Side-chain recognition between a minibinder and a bacterial glucosamine-6-phosphate deaminase

The target, a bacterial glucosamine-6-phosphate deaminase, has the sequence: MEIIVCKDYEEMSRRAAELAAEGLRQRPDGLLSFAGGETPLGTVHVFADMVNRREVDISRAHYVSLDEWVGLSNADEGSCGLFNNRELLARLKKPFAACRIINGAAENMEAERDALNAYFAQYGPLTVSVLGVGMNGHLGFNEDGVSFDLDAHIVPLSETTKRVMSKYFGEKFHPTHGISQGIRQIMAAERVILIANGAHKADIIQKAVTGPVTNSVPASVLQNHPKCYVVLDEAAAAKL

The starting design, a 67-residue minibinder, has the sequence: DDDELEREFEALAFIFERYLTGEEFDELFELRFSSEDPDEFAESFRDSAELRRLRRNRGSFASLMEE

Predicted starting complex, target first:
């Protein structure tokens, strides 16, 4: 792991985007994936701007999304698909050569999983994987106890997560499953860029970087990756 | 009891990590440590000014939360 401590969220985003662009320059027909959400938002925007300024060429490159809530379409607020479409793809002046965004609203989610794995067989392995990390060390929907030998898979949400959804979200938002790239696909990437910001990430970053490699902290597997960058703000790096 | 609060917080964090900025999440994190049990945390979370602001500012995702 190469640890990069940045002064703030904006510098973290710039550094992560630069590392992603470097990876694609080294393999211009490669496969790129960004995690979604507020943590990678700045990275995604900086990367799109670099493409539009012609600092990196994606015309031969391919894209794949990391994960999705089963039951949400790419148009639904809160979906990873809407994030990818709105914050990355819609900002690009020219498209990737091919793009696969997981459809959480597919009528047959087993077929969606199989199509995702076929996409990896065609265009993979990943050239660049940009990931956030959960407070428990999860990557996408690869939670505590996940097998590191999985490719893309459908995963039931924990009973605690479902109860919390019922308690706080009621009937409006109650997925029971997620679909995610697997740890085997992430570990096959030519480069992994793990990003985190905020004091609430300091403990899990310490465990993932310095603790034992264990599937009870899925991100800890990245210690075994030959080219992993860990890009942090000062708050997230506080316990390193 | 403290273990139950920790598990509930982790599940909520799992859901919300995509939708909160680092600063907003740090504030939610502090709420965890000011609470004694899951029911106190849930009450504080629902009434949090940061989460009410999130509901108003995040469009239709904020509408997914029970009012």
């Amino acid at each position: 792991m190469e640890i990069i401590v940045c002064k703030d969220y904006e510098e973290m985003s710039r550094r992560a985007a630069e590392l992603a662009a470097e990876g694609l320059r080294q393999r211009p027909d490669g496969l790129l994936s960004f995690a979604g959400g507020e943590t990678p938002l700045g990275t995604v925007h900086v990367f799109a701007d670099m493409v539009n300024r012609r600092e990196v060429d994606i015309s031969r490159a391919h894209y794949v999304s990391l994960d999705e809530w089963v039951g949400l379409s790419n148009a639904d607020e809160g979906s990873c698909g809407l994030f990818n479409n709105r914050e990355l793809l819609a900002r690009l002046k020219k498209p990737f050569a091919a793009c696969r965004i997981i459809n959480g609203a597919a009528e047959n989610m087993e077929a969606e999983r199989d199509a995702l794995n076929a996409y990896f067989a065609q265009y993979g392995p990943l050239t660049v994987s940009v990931l956030g990390v959960g407070m428990n060390g999860h990557l996408g929907f690869n939670e505590d106890g996940v097998s590191f030998d999985l490719d893309a898979h459908i995963v039931p949400l924990s009973e605690t997560t479902k109860r919390v959804m019922s308690k706080y979200f009621g009937e409006k938002f109650h997925p029971t499953h997620g679909i995610s790239q697997g740890i085997r696909q992430i570990m096959a990437a030519e480069r992994v860029i793990l990003i985190a910001n905020g004091a609430h990430k300091a403990d899990i970053i310490q465990k993932a970087v310095t603790g034992p490699v264990t599937n009870s902290v899925p991100a800890s597997v990245l210690q075994n990756h030959p080219k992993c960058y860990v890009v942090l703000d000062e708050a997230a790096a506080a316990k390193l | 009891d403290d273990d139950e609060l920790e598990r509930e917080f982790e599940a909520l964090a799992f859901i919300f990590e995509r939708y909160l900025t680092g600063e907003e999440f740090d504030e939610l994190f502090e709420l965890r440590f000011s609470s004694e049990d899951p029911d106190e945390f849930a009450e504080s979370f629902r009434d949090s000014a940061e989460l009410r602001r999130l509901r108003r500012n995040r469009g239709s995702f904020a509408s997914l939360m029970e009012e």

The site includes a pocket formed by target Asp67, Trp69, His138 and Phe141, which receives the binder's first helix. On one side, target Met135 and the stretch from Gly198 to His200 meet the second helix. On the other, a target helix carrying Val164, Tyr168 and Phe169 faces the first and third helices and the tail. All structures and outcomes here are computed predictions, with no binding measurements behind them. Each round makes replacements in the current lead, initially the starting design, and is judged against it.

In round 1, p.Arg58Phe and p.Met65Leu leave predicted binding about the same. Binder position 58, in the tail, trades a salt bridge with target Glu38 for packing against target Glu77, while Leu65 only grazes target Phe169, on which the methionine rested. These tail contacts appear negotiable, and the starting design is kept.

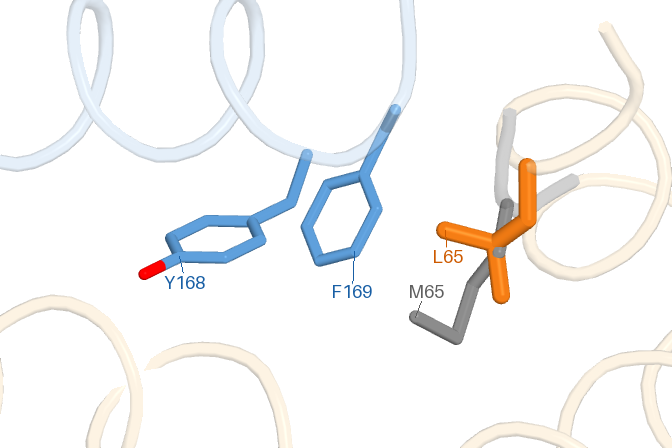
The replacement p.Met65Leu near target Tyr168 and Phe169, with the old side chain gray, the new one orange and target residues blue. Here and below, any dashes link polar atoms that lie close in one sampled model; a bond that most other predictions lack is treated as absent in the text.

Round 2 combines p.Ala11Glu and p.Ile15Trp, which are predicted to impair binding severely. No reliable complex emerges. In the lead's first helix, Ala11 lies against target Thr160 and Val164, and Ile15 against target Thr161, Met165 and Phe169. Both new side chains are larger and one is charged, so either could disrupt this close fit.

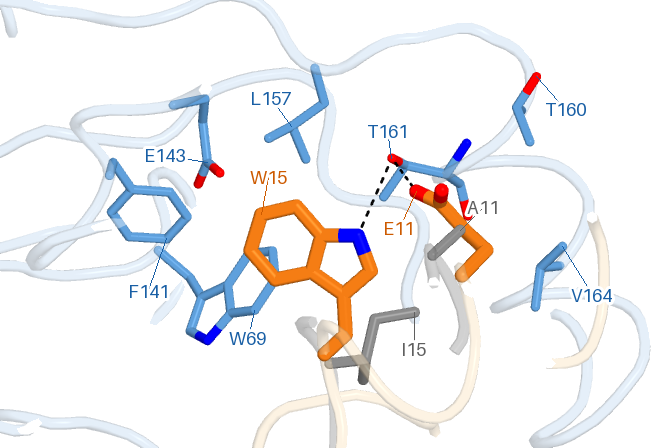
The replacements p.Ile15Trp and p.Ala11Glu, with target residues including Trp69, Thr160, Thr161 and Val164.

The round 3 pair, p.Glu17Arg and p.Glu66Leu, is expected to hurt badly. The binder's placement becomes uncertain. Its Glu17 normally hydrogen-bonds to target His138 and the Met135 backbone, an acceptor role that arginine cannot fill. Binder Glu66 bonds to target Tyr168 through its backbone, which leucine retains, so suspicion falls mainly on position 17.

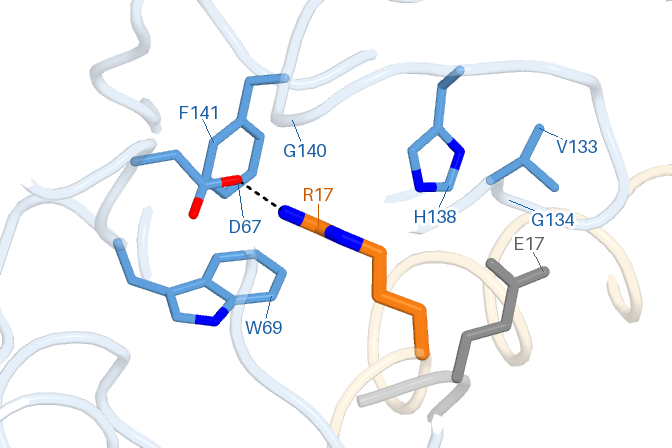
The replacement p.Glu17Arg, with target residues including Gly134, His138 and Phe141.

With p.Asp26Pro and p.Arg46Asn, round 4 is predicted to diminish binding sharply. The model finds no dependable arrangement. Binder Asp26 hydrogen-bonds to target His200 and the backbone at Ala199 and His200; proline lacks its carboxylate and may distort the second helix. Asparagine may also be too short to reach the target Lys167 backbone as binder Arg46 does.

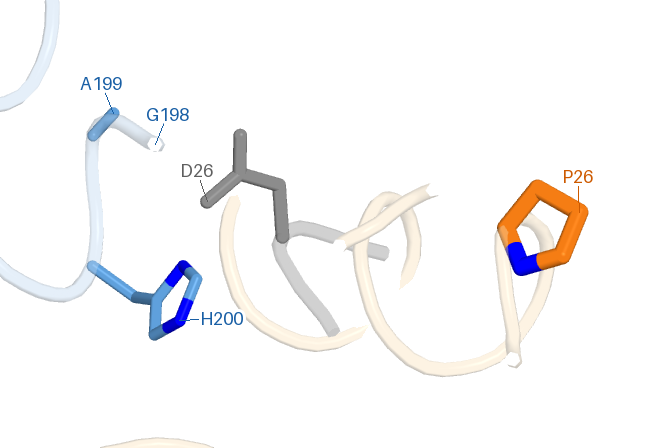
The replacement p.Asp26Pro, laid onto the earlier design's pose beside target Gly198, Ala199 and His200.

Round 5 introduces p.Arg18Leu and p.Asp26Leu and is predicted to impair binding greatly. Again the complex is poorly defined. Binder Arg18 reaches into the pocket, packing against target Cys80 and Phe141 and pairing with Asp67. Leucine can supply neither that salt bridge nor the side-chain hydrogen bonds of binder Asp26, and either loss could be responsible.

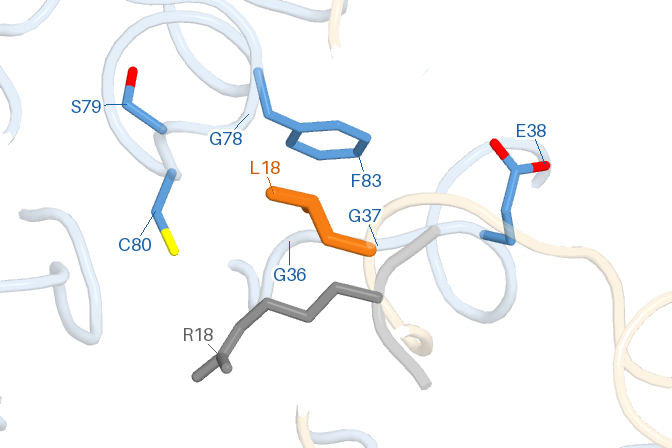
The replacement p.Arg18Leu, with target residues including Glu38, Gly78 and Cys80.

In round 6, p.Glu17Tyr and p.Arg18His are expected to hurt. The binder shifts, and both new rings settle against target Gly36. The links to target His138 and Asp67 disappear, as does the hydrogen bond from binder Tyr19 to target Trp69. Ring packing seems a poor substitute for this polar network.

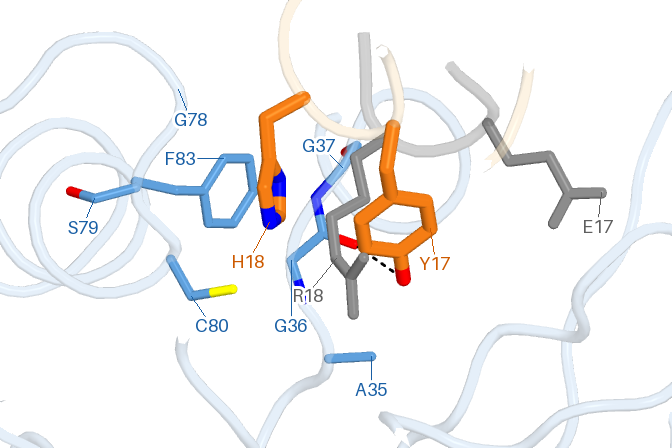
The replacements p.Arg18His and p.Glu17Tyr, with target residues including Gly36 and Cys80.

Round 7 brings p.Phe25Met and p.Ser60Gly, together predicted to improve binding. In the second helix, Met25 keeps the contact with target His200 but gives up target Met135. In the tail, Gly60 largely loses the serine's contact with target Glu77. The contacts do not explain the gain, though added flexibility might ease the fit. This design becomes the current lead.

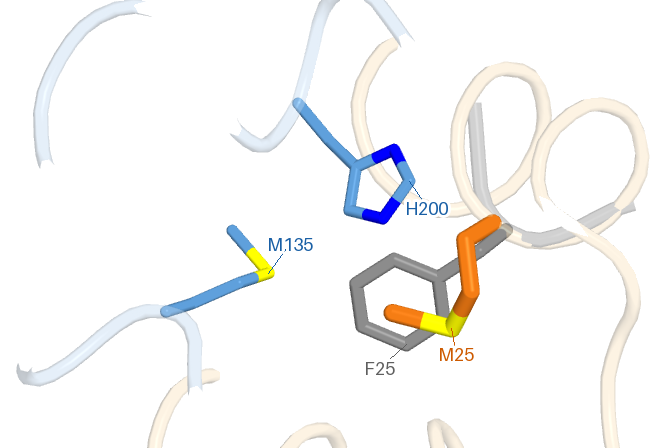
The replacement p.Phe25Met beside target Met135 and His200.

The replacements of round 8, p.Phe14Leu and p.Asp26Ala, are predicted to diminish binding. Binder Phe14 spans target Trp69, His138, Phe141, Glu143, Leu157 and Thr161, whereas leucine reaches only His138 and Glu143, apparently underfilling the pocket. Binder Ala26 also loses the aspartate's hold on the target, so the cost cannot be apportioned.

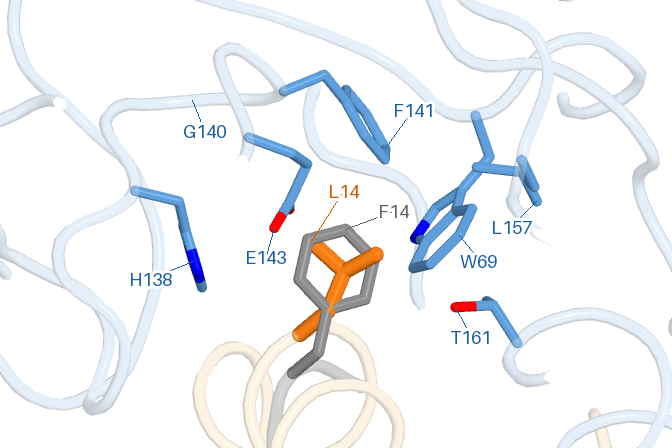
The replacement p.Phe14Leu among target residues including Trp69, His138, Phe141 and Glu143.

For round 9, p.Glu17Trp and p.Gly22Ser are predicted to impair binding. Binder Trp17 lies along target Gly132 to Gly134 and still hydrogen-bonds to His138. However, it forfeits the bond to the target Met135 backbone and the salt bridge that the current lead makes with target Lys201. Binder Ser22, like the glycine, only brushes the target. Extra surface probably fails to repay the lost charge pairing.

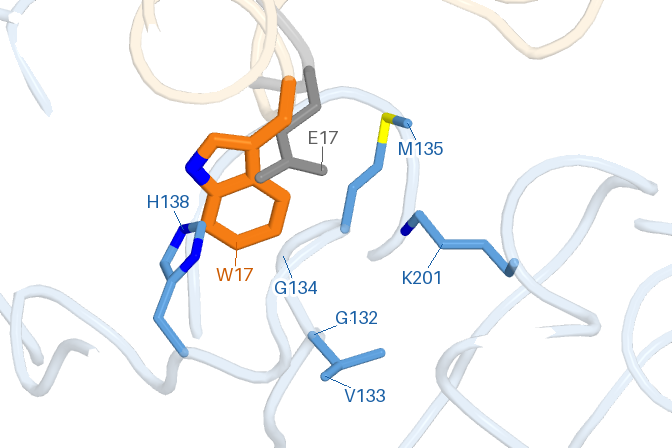
The replacement p.Glu17Trp, with target residues including Gly134, His138 and Lys201.

Little change in binding is expected from p.Phe61Leu and p.Met65Leu in round 10. Both tail leucines keep contact with target Phe169, with Leu61 also reaching target Phe173 and Leu65 target Tyr168. This aromatic patch seems to accept various nonpolar partners. The current lead stays.

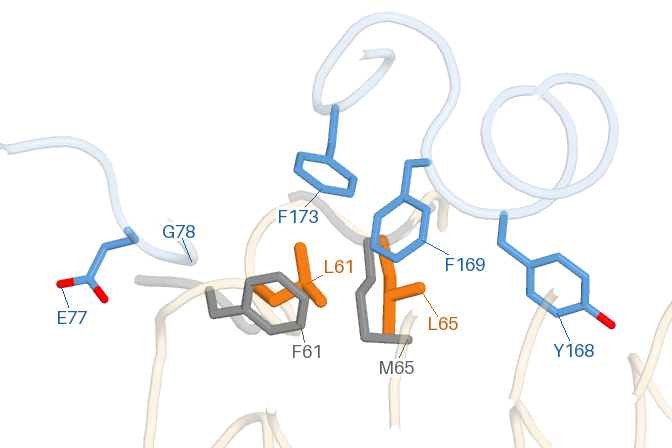
The replacements p.Phe61Leu and p.Met65Leu, with target residues including Tyr168, Phe169 and Phe173.

Round 11, with p.Tyr19Phe and p.Met25Leu, is expected to hurt considerably. No trustworthy binding mode remains. Phenylalanine lacks the hydroxyl through which binder Tyr19 can hydrogen-bond to target Trp69 and the Gly78 backbone. That loss is a plausible cause, although branched Leu25 might also fit poorly against target His200.

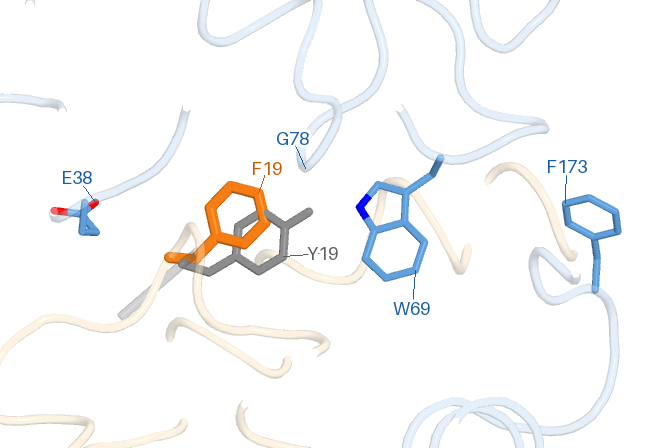
The replacement p.Tyr19Phe, with target Glu38, Trp69, Gly78 and Phe173.

In round 12, p.Phe29Glu and p.Leu64Phe make no appreciable difference to predicted binding. Binder Glu29 stays against target His200 but leaves Met135, while binder Phe64 keeps target Phe173 and exchanges Lys172 for Glu77 and Gly78. The positions may be tolerant, or the effects may cancel. Neither replacement is kept.

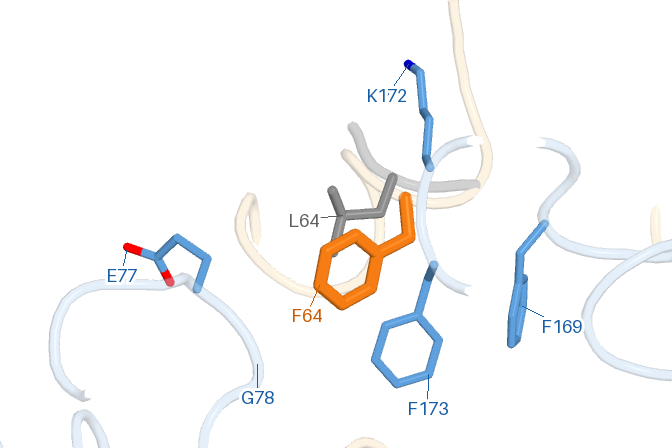
The replacement p.Leu64Phe, with target residues including Glu77, Gly78, Lys172 and Phe173.

Round 13 pairs p.Asp26Glu with p.Arg58His and is predicted to diminish binding. Binder Glu26 retains the charge but loses the hydrogen bonds at target Ala199 and His200, suggesting that side-chain length matters. Binder His58 gains a hydrogen bond to target Glu38, where the current lead's arginine has no stable contact, but binder Glu8 loses its salt bridge with target Lys167.

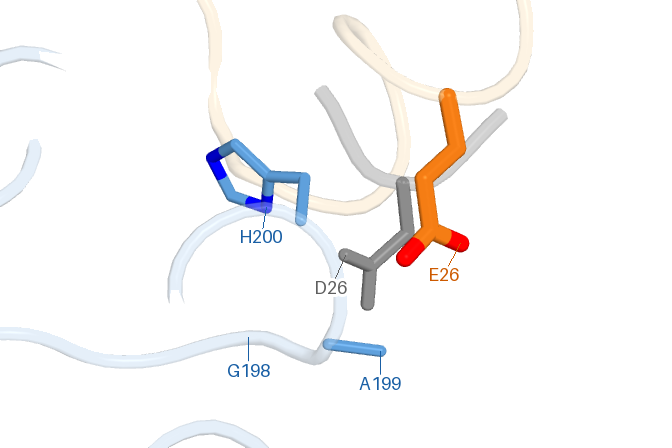
The replacement p.Asp26Glu beside target Gly198, Ala199 and His200.

From p.Tyr19Ser and p.Asp26Ala, round 14 is predicted to impair binding heavily. The partners have no well-defined arrangement. Binder Ser19 has a hydroxyl but probably cannot carry it as far as target Trp69 and Gly78. Alanine simultaneously removes the carboxylate that holds the second helix against target His200.

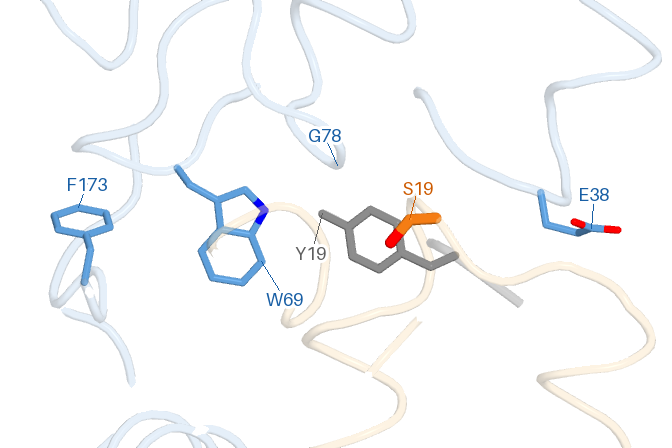
The replacement p.Tyr19Ser, with target Glu38, Trp69, Gly78 and Phe173.

Round 15 tests p.Phe16Glu and p.Ala42Ser, and predicted binding is essentially unchanged. Binder Glu16 gives up most of the packing on target Phe169, while Ser42, in the third helix, adds a hydrogen bond to target Tyr168. One may offset the other, and the current lead stands.

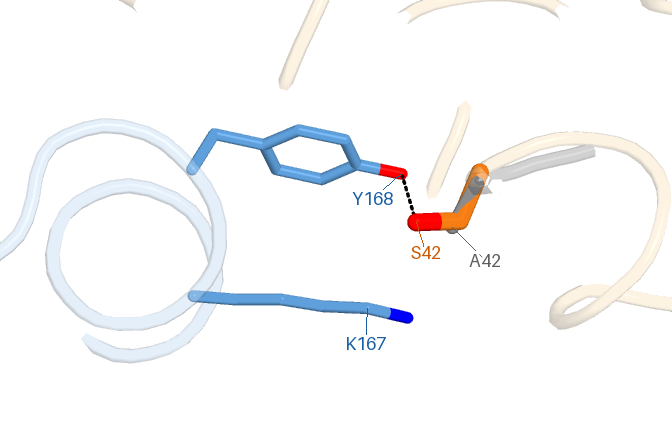
The replacement p.Ala42Ser beside target Lys167 and Tyr168.

In round 16, p.Phe14Ile and p.Glu17Arg are predicted to diminish binding steeply. The binder cannot be placed with confidence. Isoleucine lacks the broad ring that fills the pocket at binder position 14, and Arg17 would bring a positive charge toward target Lys201, the glutamate's former partner.

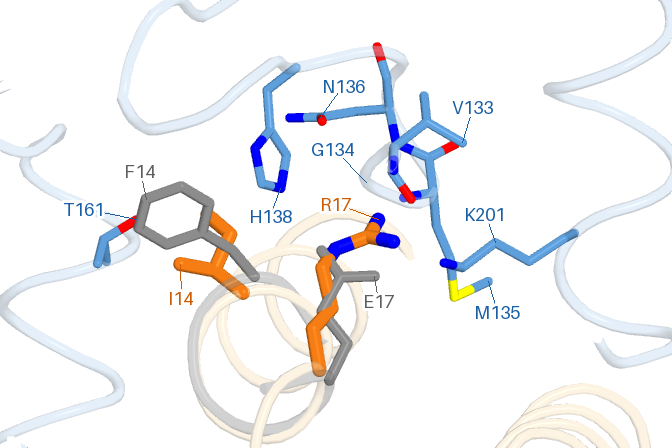
The replacements p.Glu17Arg and p.Phe14Ile, laid onto the earlier design's pose near target residues including His138, Thr161 and Lys201.

The round 17 replacements, p.Ala11Gln and p.Phe41Lys, are expected to hurt greatly. Binder Gln11 gains a hydrogen bond to target Thr161 but leaves Val164. In the third helix, Lys41 makes no lasting target contact, and nearby Phe45 loses target Tyr168. Crowding at position 11 would agree with round 2, but the lysine could also unsettle the binder's own packing.

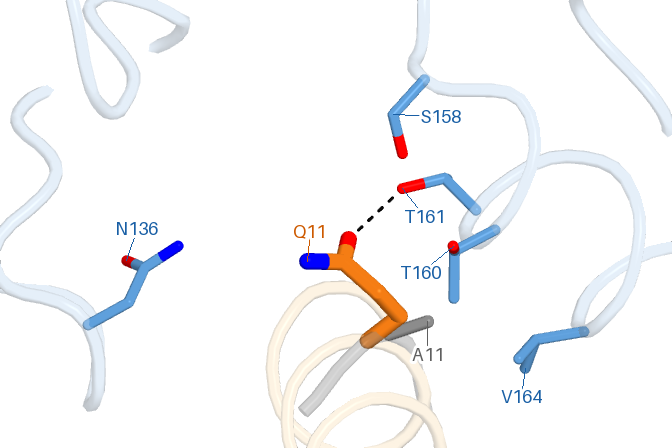
The replacement p.Ala11Gln, with target residues including Thr160, Thr161 and Val164.

Round 18 makes p.Glu50Met and p.Leu51Phe, which are predicted to boost binding. Both lie in the fourth helix, where neither original residue has a steady target contact. Binder Met50 still has none, but Phe51 reaches target Tyr168 and Phe169, while binder Ile15 moves from target Phe169 toward Phe173. The added aromatic packing is the likelier cause, although it is not tested alone. Both replacements are kept.

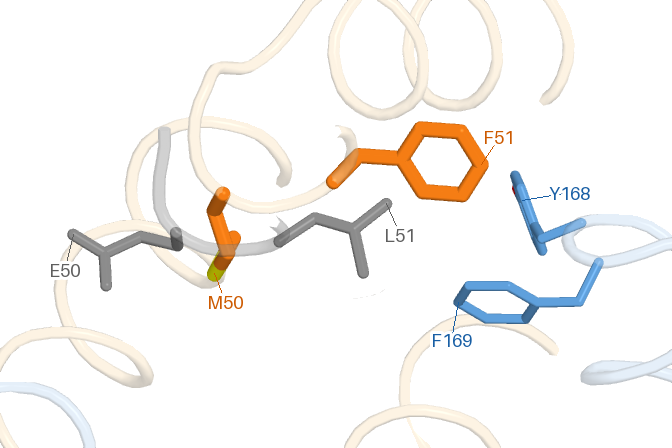
The replacements p.Leu51Phe and p.Glu50Met, with target Tyr168 and Phe169.

This design is the best overall, carrying p.Phe25Met, p.Ser60Gly, p.Glu50Met and p.Leu51Phe. It is predicted to bind far better than the start, through a confidently modelled interface.

Its sequence is: DDDELEREFEALAFIFERYLTGEEMDELFELRFSSEDPDEFAESFRDSAMFRRLRRNRGGFASLMEE

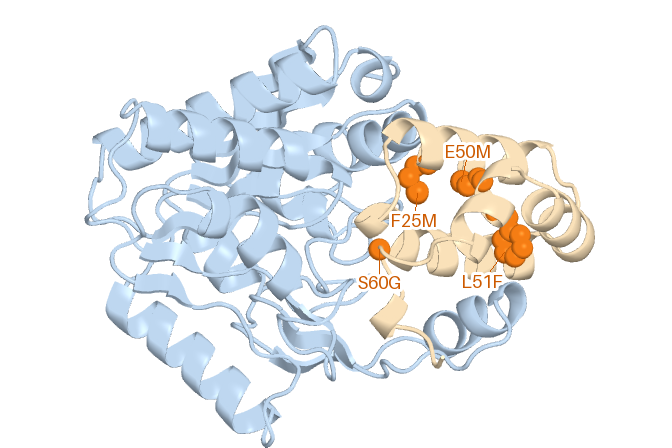
The final complex, with the target pale blue, the binder pale orange and side chains that differ from the start shown as orange spheres.

Because replacements come in pairs, preferences at single positions remain inferences. The predictions favor a first helix with Phe14 filling the pocket, Glu17 bonding to target His138, Arg18 pairing with target Asp67, and Tyr19 extending its hydroxyl to target Trp69 and Gly78. They also favor compact nonpolar residues at binder positions 11 and 15, and aspartate specifically at 26, against target Ala199 and His200. Methionine at binder position 25 with glycine at 60 is preferred, as is phenylalanine at 51, covering target Tyr168 and Phe169, with methionine at 50. The tail tolerates varied nonpolar side chains. The changes to avoid are added bulk at binder positions 11 and 15, a smaller residue at 14, and any loss of charge, reach or hydrogen bonding at 17, 18, 19 and 26.